The starting design is a 64-residue minibinder with no dependable predicted position on its target, a YhcH/YjgK/YiaL family protein.

Target sequence: MATPLPSMVDGSPDDWGPSRHVDIGCCNTKLQRSENMIVASLSNLSRYRGISKNLDIAFDWLKEGGWRQLPAGKFQIRGDDVFALVQEYVTKEHSECRFEAHRRYIDIQMLFSGKEIIEVAPVDSLNVIEPYKPDIEFFAYPAAGEVHTLTMTAERCAIFFPEDAHRPCMKIGGIAEPVRKLVVKVAL

Starting binder: MLVVPLTMEDPKGHPLRGVFEGKNLEEVGEKALEFLRESHFFDPEFMKKLSPEKIVEEIKKQQQ

In silico complex, binder last:
């Protein structure tokens, strides 16, 4: 029996079609599969300790706060298992953004400054447009199904698991804005 | 260990600004490319054409 995760958005459509079923030949309605990212303030990340050792390492690193002084670049936290990217860019038109997902790493994304929209959809609901190359895969915007919208601001954290395709870097309200973002990559 | 500041733009004007570390320029180029691949801001068609060697060429131009 799967327990749904707490989430900020519910109601993801079930479009698994005929491959989805509850075990043992029951004539049940389709079982909904809902996989939700985690959205929390930086100060509340400790609530999510215990999911994995590498996530806890990332949470401890974030709590220590030294990352606030890092320049744009890539920084190891624990070898290849946990590392950080500090990114600087300007938000883009919706048409310039793509859905992506990662198979080997969990993303923790948080802005230092600026604002952007990140769209989220289950990987299983999307069609691949660029095959997986470690560690990224790209997907078409879905013709049908639900796309969730996150407004990202300073110190709001979003945690994307491999099942959470995300489409970041979007303008809010048509206004391009400089963004400084932290992405912590956490190996599974 | 080299510590290399790098500023680049894609053809649409999206900037990269960052500092990359490596034991030599080849490794710096590899780390910069990996950073761009894990970031979302450069034009995808430009990314297909980019290589560590081209990043190293750009670094060398900027150091002259």
């Amino acid at each position: 029996m799967a327990t749904p995760l707490p989430s900020m958005v519910d109601g993801s459509p079930d479009d698994w079609g005929p491959s989805r079923h509850v075990d043992i030949g029951c004539c049940n309605t389709k079982l909904q599969r809902s996989e939700n990212m985690i959205v929390a303030s930086l100060s509340n990340l400790s609530r999510y300790r215990g999911i994995s050792k590498n996530l806890d390492i990332a949470f401890d690193w974030l709590k220590e706060g030294g990352w606030r002084q890092l320049p744009a670049g890539k920084f190891q936290i624990r070898g290849d298992d946990v590392f950080a990217l500090v990114q600087e860019y300007v938000t883009k038109e919706h048409s310039e953004c793509r859905f992506e997902a990662h198979r080997r790493y969990i993303d923790i994304q948080m802005l230092f400054s600026g604002k952007e929209i990140i769209e989220v959809a289950p990987v299983d609901s999307l069609n691949v447009i660029e095959p997986y190359k470690p560690d990224i895969e790209f997907f078409a915007y879905p013709a049908a199904g639900e796309v969730h919208t996150l407004t990202m601001t300073a110190e709001r954290c979003a945690i994307f698991f491999p099942e959470d395709a995300h489409r970041p870097c979007m303008k809010i309200g048509g206004i391009a804005e400089p963004v400084r973002k932290l992405v912590v990559k956490v190996a599974l | 260990m080299l510590v290399v500041p790098l500023t680049m733009e894609d053809p649409k004007g999206h900037p990269l600004r960052g500092v990359f570390e490596g034991k030599n320029l080849e490794e710096v180029g590899e780390k910069a490319l990996e950073f761009l691949r894990e970031s979302h801001f450069f034009d995808p068609e430009f990314m297909k054409k980019l290589s560590p060697e081209k990043i190293v060429e750009e670094i060398k131009k900027q150091q002259q």

All structures and outcomes here come from computation, not from experiment. Each step makes one or more swaps in the parent, meaning the best binder so far.

## Step 1: Position 51

Is serine 51 to asparagine an upgrade over the parent for binding? No, it's a predicted downgrade. This loop swap trades a hydroxyl for a larger amide, but neither version settles on the target, so there are no contacts to explain the result.

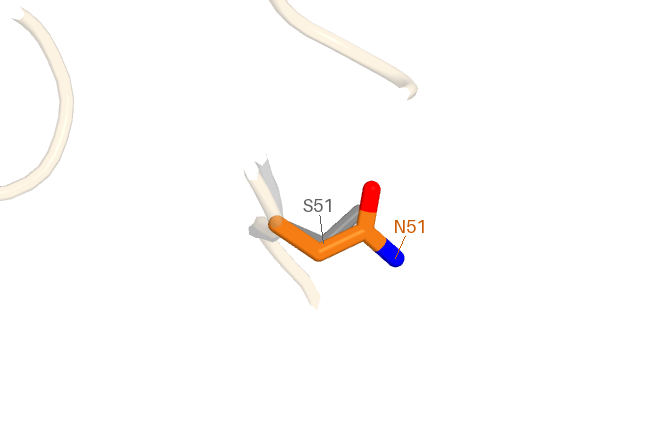
Serine 51 to asparagine, with the old side chain gray and the new one orange; target residues, blue in close-ups, are too distant to appear. Throughout, dashed lines are the polar contacts of just the one model drawn; the discussion ignores those that don't recur across predictions.

## Step 2: Position 14

Any binding penalty from histidine 14 to asparagine? Yes, a penalty is predicted. An amide replaces a ring in the binder's second strand, and the design still lacks a reliable placement, leaving the cause open.

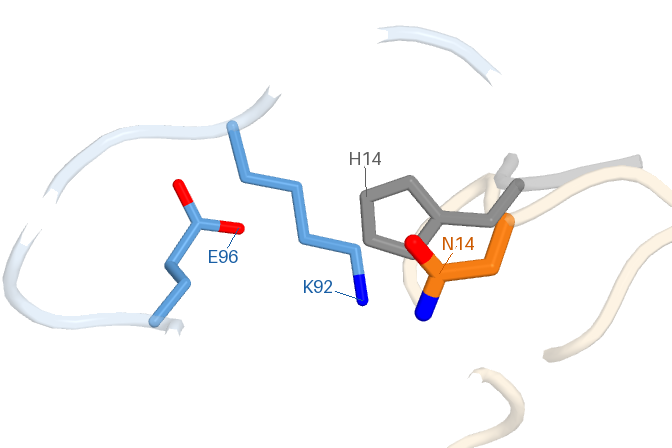
Histidine 14 to asparagine, with target Lys92 and Glu96.

## Step 3: Positions 14, 36 and 38

How does the binder fare with histidine 14 to asparagine, leucine 36 to asparagine and glutamate 38 to aspartate together? It fares far better in the prediction and becomes the parent.

The binder now has a definite placement. Its Asp38, in the first helix, forms a salt bridge with target Lys74 and rests against that lysine, Phe83 and Leu85. Neither new asparagine keeps steady contact. The shorter acid may suit this patch, but it arrives with other swaps and cannot take sole credit.

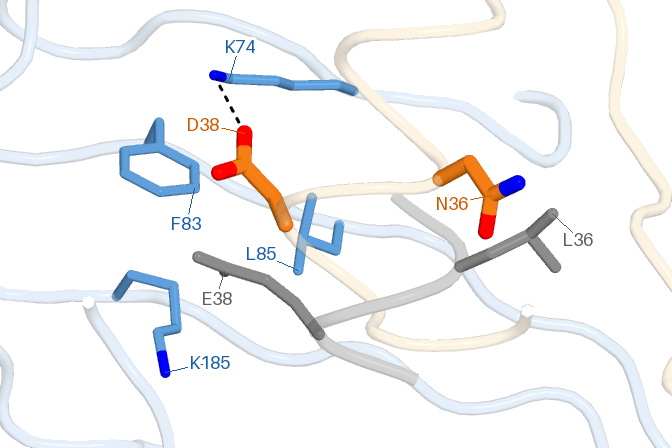
Glutamate 38 to aspartate and leucine 36 to asparagine, with target Lys74, Phe83, Leu85 and Lys185.

## Step 4: Positions 34, 39 and 48

Would glutamate 34 to tryptophan, serine 39 to threonine and lysine 48 to glutamate be a gain or a loss for binding? A large predicted loss.

In the parent's first helix, Glu34 makes a salt bridge with target Lys74, and Ser39 hydrogen-bonds to target Gln87. Lys48, in the second helix, lies near the target's similarly charged Lys133. Reversing that charge sounds helpful, yet the variant has no clear placement, perhaps because tryptophan cannot keep the salt bridge.

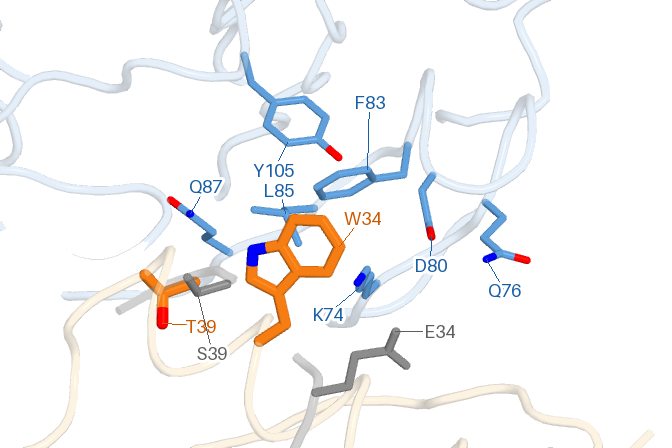
Glutamate 34 to tryptophan and serine 39 to threonine, with target residues including Lys74 and Gln87.

## Step 5: Positions 17, 34 and 35

Do arginine 17 to lysine, glutamate 34 to leucine and phenylalanine 35 to glutamate make an upgrade? No, a steep computed downgrade.

The parent's Arg17 only grazes target Ala72 and Glu88, whereas its Phe35 lies across target Gly73, Lys74, Leu85 and Val86. Putting a charge on that partly greasy surface while removing the neighbouring salt bridge could explain why the binder no longer settles.

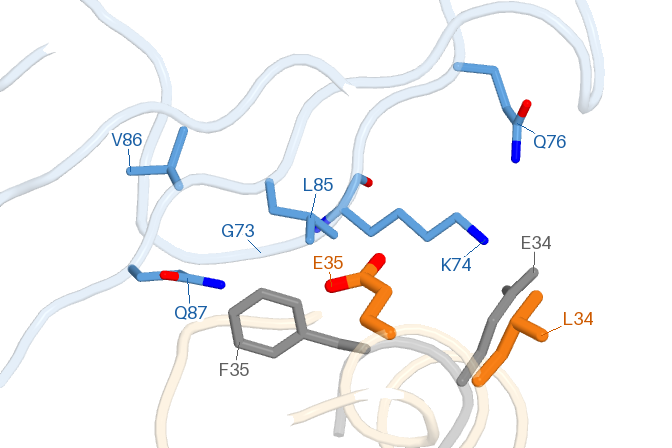
Phenylalanine 35 to glutamate and glutamate 34 to leucine, overlaid on the parent's placement near target Lys74, Leu85 and Val86.

## Step 6: Position 35

Does phenylalanine 35 to tyrosine carry a binding penalty? Yes, a modelled one. The ring still meets target Gly73, Lys74 and Leu85, but a hydrogen bond to the backbone of target Val86 replaces the packing there. That bond may not repay the cost of stripping water from the added hydroxyl.

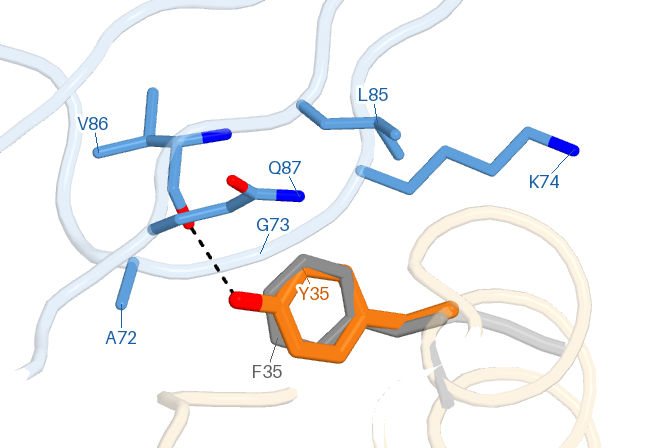
Phenylalanine 35 to tyrosine, with target Gly73, Lys74, Leu85 and Val86.

## Step 7: Positions 34, 38 and 41

How do glutamate 34 to aspartate, aspartate 38 to proline and phenylalanine 41 to isoleucine fare? Far worse, by prediction, with no trustworthy placement.

Both parent acids pair with target Lys74, and the binder's loop residue Phe41 leans on target Gln87. Proline removes a charge and tends to disrupt helices, making it a plausible culprit, though the shortened acid and missing ring may also matter.

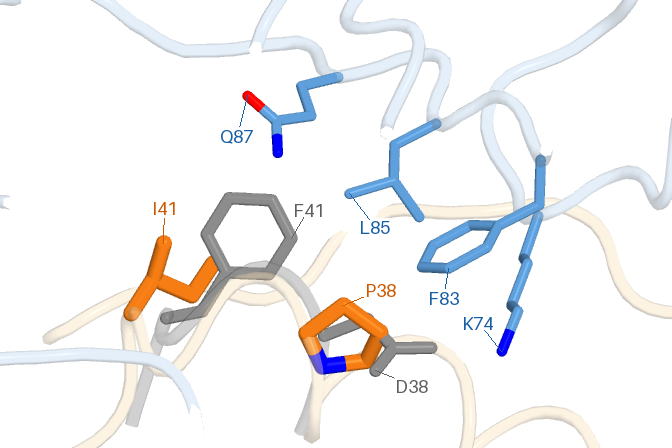
Aspartate 38 to proline and phenylalanine 41 to isoleucine, overlaid on the parent's placement near target Lys74, Phe83, Leu85 and Gln87.

## Step 8: Position 19

Is valine 19 to phenylalanine a gain or a loss? A large loss in expected binding. In the binder's second strand, Val19 nestles against target Pro71 and shares a backbone hydrogen bond with target Ala72. The variant's position becomes uncertain, suggesting that the ring is too bulky to let the backbones meet.

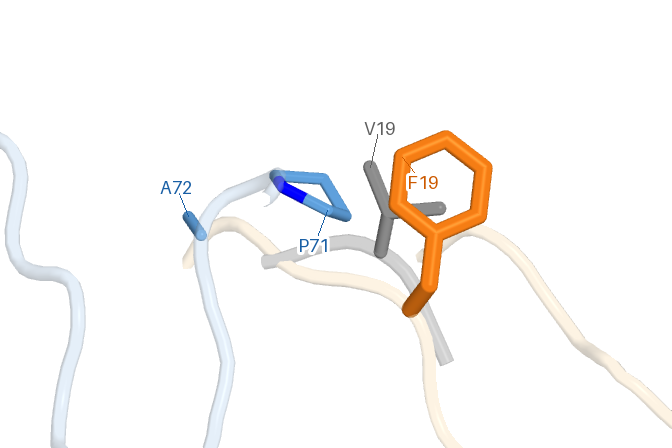
Valine 19 to phenylalanine, with target Pro71 and Ala72.

## Step 9: Position 40

Is histidine 40 to isoleucine an upgrade? No, it's a major predicted downgrade. The parent's His40 reaches from a loop to target Ile136. A hydrophobic replacement seems a natural partner, yet no convincing complex emerges. Histidine's flat shape or polarity may matter, but this contact alone doesn't tell us.

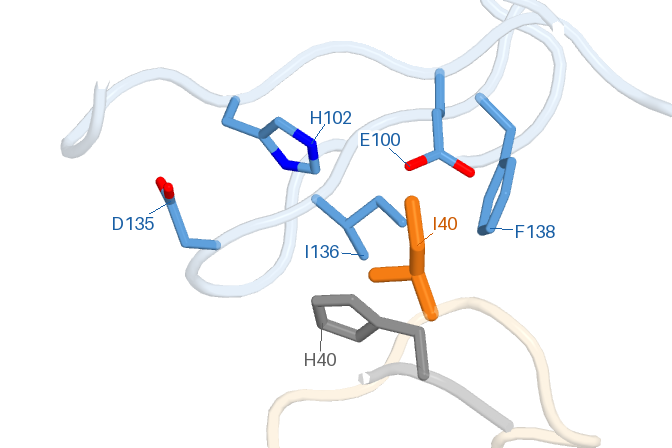
Histidine 40 to isoleucine, overlaid on the parent's placement near target Glu100, His102 and Ile136.

## Step 10: Positions 34, 35 and 41

Any penalty from glutamate 34 to tyrosine, phenylalanine 35 to leucine and phenylalanine 41 to serine? Yes, a heavy one for computed binding.

The swaps remove an acid paired with target Lys74, the ring over target Leu85 and Val86, and the ring beside target Gln87. The binder loses its defined position, probably through some combination of lost charge and reduced packing.

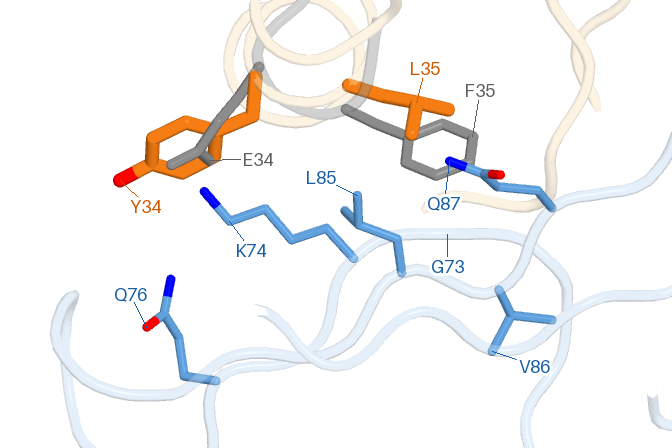
Phenylalanine 35 to leucine and glutamate 34 to tyrosine, overlaid on the parent's placement near target Lys74, Leu85 and Val86.

## Step 11: Positions 17, 34 and 48

How does a variant with arginine 17 to phenylalanine, glutamate 34 to arginine and lysine 48 to leucine fare? It is predicted to fare much worse, and cannot be placed reliably.

Leucine removes the like charge near target Lys133, but arginine would introduce one beside target Lys74, plausibly turning attraction into repulsion. The binder also gives up a positive side chain near target Glu88.

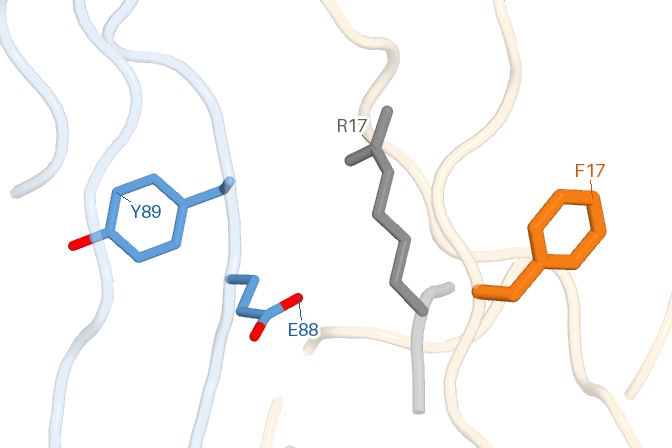
Arginine 17 to phenylalanine, overlaid on the parent's placement near target Glu88 and Tyr89.

## Step 12: Position 18

Would glycine 18 to leucine bring a gain or a loss? A large modelled loss. The parent's Gly18 just brushes target Ala72, and with leucine the binder finds no settled position. So light a contact explains little, but the strand may need glycine's small size or backbone freedom.

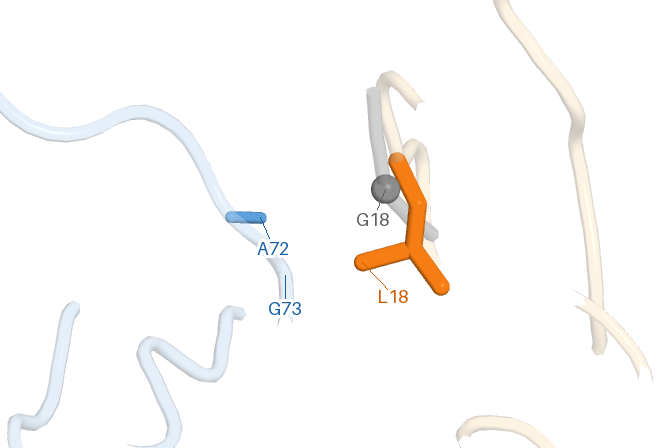
Glycine 18 to leucine, overlaid on the parent's placement near target Ala72 and Gly73.

## Step 13: Positions 18, 34 and 48

Are glycine 18 to tyrosine, glutamate 34 to aspartate and lysine 48 to leucine an upgrade? No, they are a sharp predicted downgrade, with the placement unresolved.

Tyrosine may crowd the strand near target Ala72, and aspartate may fall short of target Lys74. Any relief from removing the charge near target Lys133 fails to compensate.

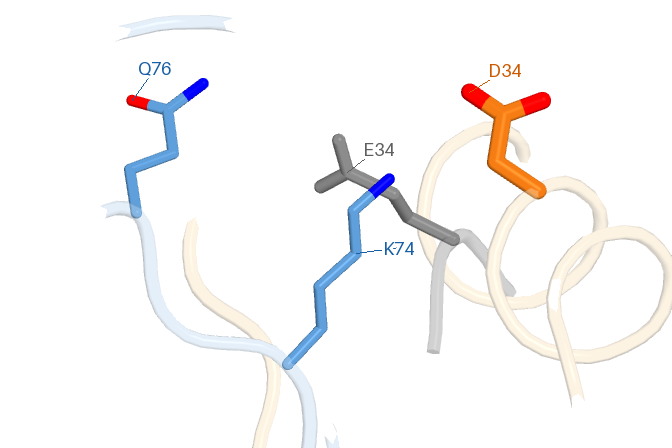
Glutamate 34 to aspartate, with target Lys74 and Gln76.

## Step 14: Position 34

Is there a binding penalty for glutamate 34 to isoleucine alone? Yes, a severe one is computed. Isoleucine cannot form the salt bridge to target Lys74, and the binder no longer docks convincingly. This isolates position 34 as important, probably for its charge, although isoleucine's branching also suits helices less well.

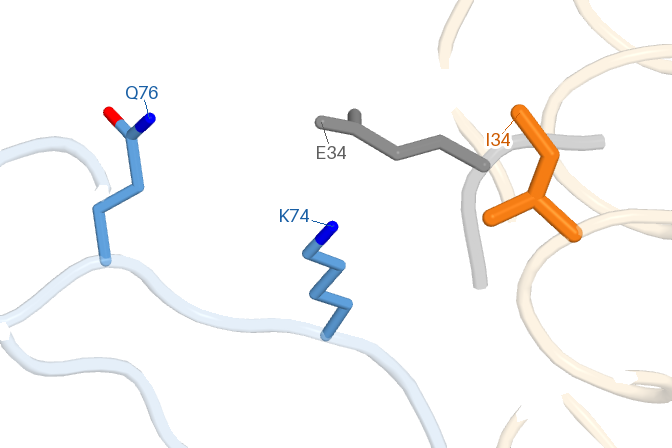
Glutamate 34 to isoleucine, with target Lys74 and Gln76.

## Step 15: Positions 17, 38 and 40

How do arginine 17 to tyrosine, aspartate 38 to isoleucine and histidine 40 to valine fare? Far worse in the model, without a clear docking position.

Isoleucine might suit target Phe83 and Leu85, but it forfeits the salt bridge to target Lys74. Valine replaces the ring against target Ile136, echoing step 9, and tyrosine alters a glancing contact with target Glu88. Any of these could contribute.

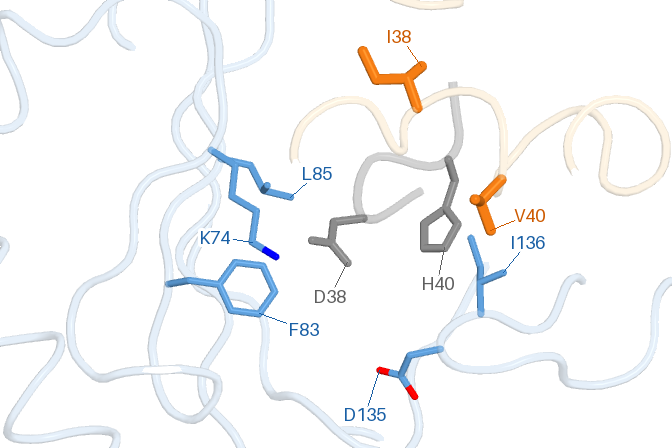
Aspartate 38 to isoleucine and histidine 40 to valine, overlaid on the parent's placement near target Lys74, Phe83, Leu85 and Ile136.

## Step 16: Positions 17, 19 and 34

Do arginine 17 to methionine, valine 19 to phenylalanine and glutamate 34 to lysine add up to a gain or a loss? A large predicted loss, leaving the binder's position in doubt.

The ring introduced near target Pro71 is already costly alone, and the new lysine would likely repel target Lys74. Methionine's effect near target Glu88 cannot be separated from these.

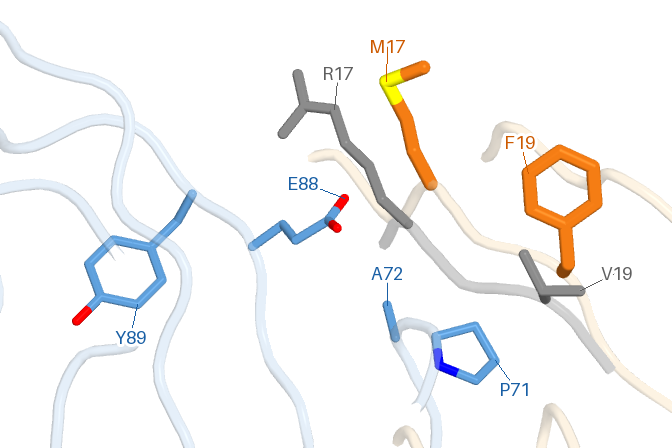
Arginine 17 to methionine and valine 19 to phenylalanine, overlaid on the parent's placement near target Pro71, Ala72, Glu88 and Tyr89.

## Step 17: Position 15

Is proline 15 to lysine an upgrade over the parent, still the design from step 3? Yes, it's a large upgrade in predicted binding, and it is carried forward.

Pro15, in the binder's second strand, has no lasting contact, and lysine only skims target Glu88, Tyr89 and Val90. The binder shifts, however. Its Lys12 now meets target Glu96, while its Asn14 lies against target Lys92 and hydrogen-bonds to that same glutamate. In exchange, binder Asp38 loses its packing with target Lys74, keeping the salt bridge, and binder Phe41 leaves target Gln87. The benefit seems indirect: removing proline's rigid ring may let the strand fit better.

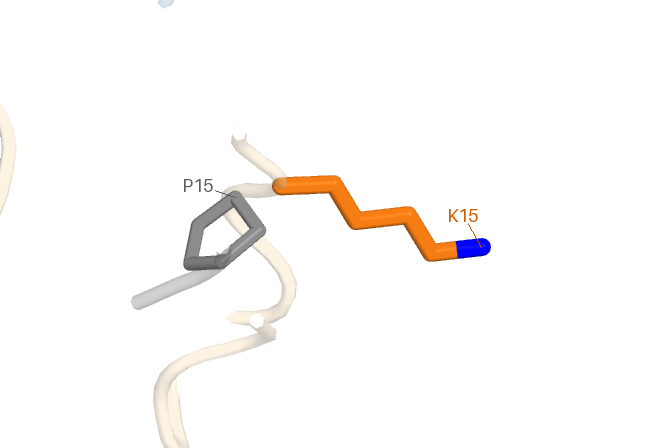
Proline 15 to lysine, with no target residue near enough to draw.

## Step 18: Positions 12, 38 and 48

Any binding penalty from lysine 12 to methionine, aspartate 38 to glutamate and lysine 48 to arginine? None is predicted, and no bonus either, so the parent stays.

The binder's Met12 keeps the loop's contact with target Glu96. Its Glu38 retains the salt bridge and the contacts with target Phe83 and Leu85, adding packing against target Lys74. Its Arg48 makes no consistent contact, removing the like-charge pairing with target Lys133, but its Asp43 loses a salt bridge to target Arg98. These effects may cancel.

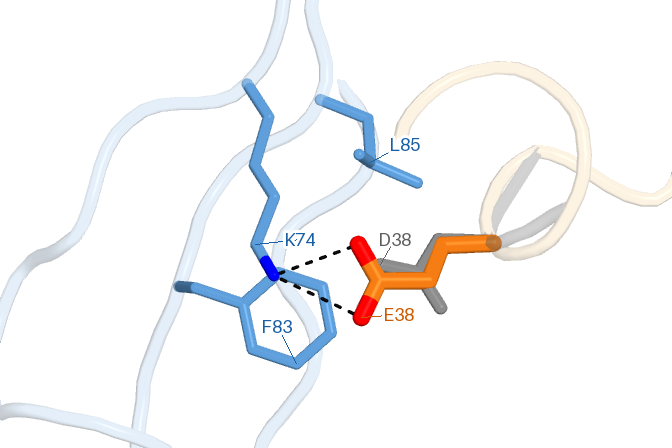
Aspartate 38 to glutamate, with target Lys74, Phe83 and Leu85.

## What this target wants

The best design comes from step 17 and is predicted to bind far better than the start, with a well-defined interface. It carries histidine 14 to asparagine, proline 15 to lysine, leucine 36 to asparagine and glutamate 38 to aspartate.

Final binder: MLVVPLTMEDPKGNKLRGVFEGKNLEEVGEKALEFNRDSHFFDPEFMKKLSPEKIVEEIKKQQQ

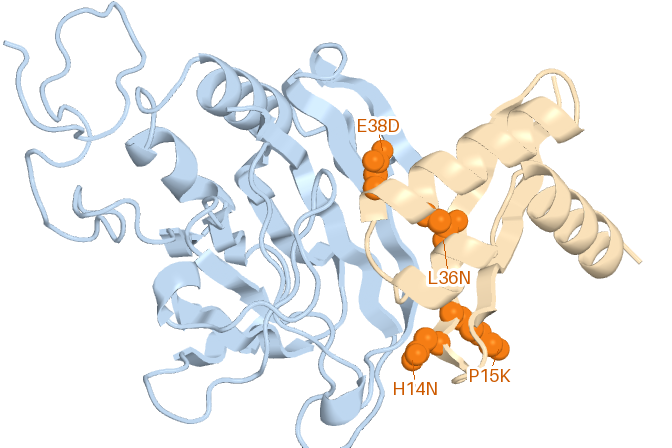
The final complex, with the target pale blue, the binder pale orange and side chains that differ from the start as orange spheres.

The predictions favor a binder helix that offers acids to target Lys74: glutamate at 34, and aspartate or possibly glutamate at 38. Between them, phenylalanine at 35 covers the target strands around Gly73 and Leu85.

Along the binder's strand, they favor glycine at 18, compact valine at 19 and lysine over proline at 15. In the final model, binder Val19 and Arg17 make backbone hydrogen bonds with target Ala72 and Glu88 respectively, the arginine adding a salt bridge. Binder Asn14 reaches target Glu96, although that swap hurts when made alone in the starting design.

In the loop after the helix, histidine is favored at 40, against target Ile136. Nearby, binder Phe41 meets target Tyr89, Lys92 and Cys169, and binder Asp43 pairs with target Arg98, though neither is tested alone.

The predictions argue against bulk at 18 or 19, a hydroxyl on the ring at 35, a branched hydrophobic residue at 40, and giving up the acids that face target Lys74.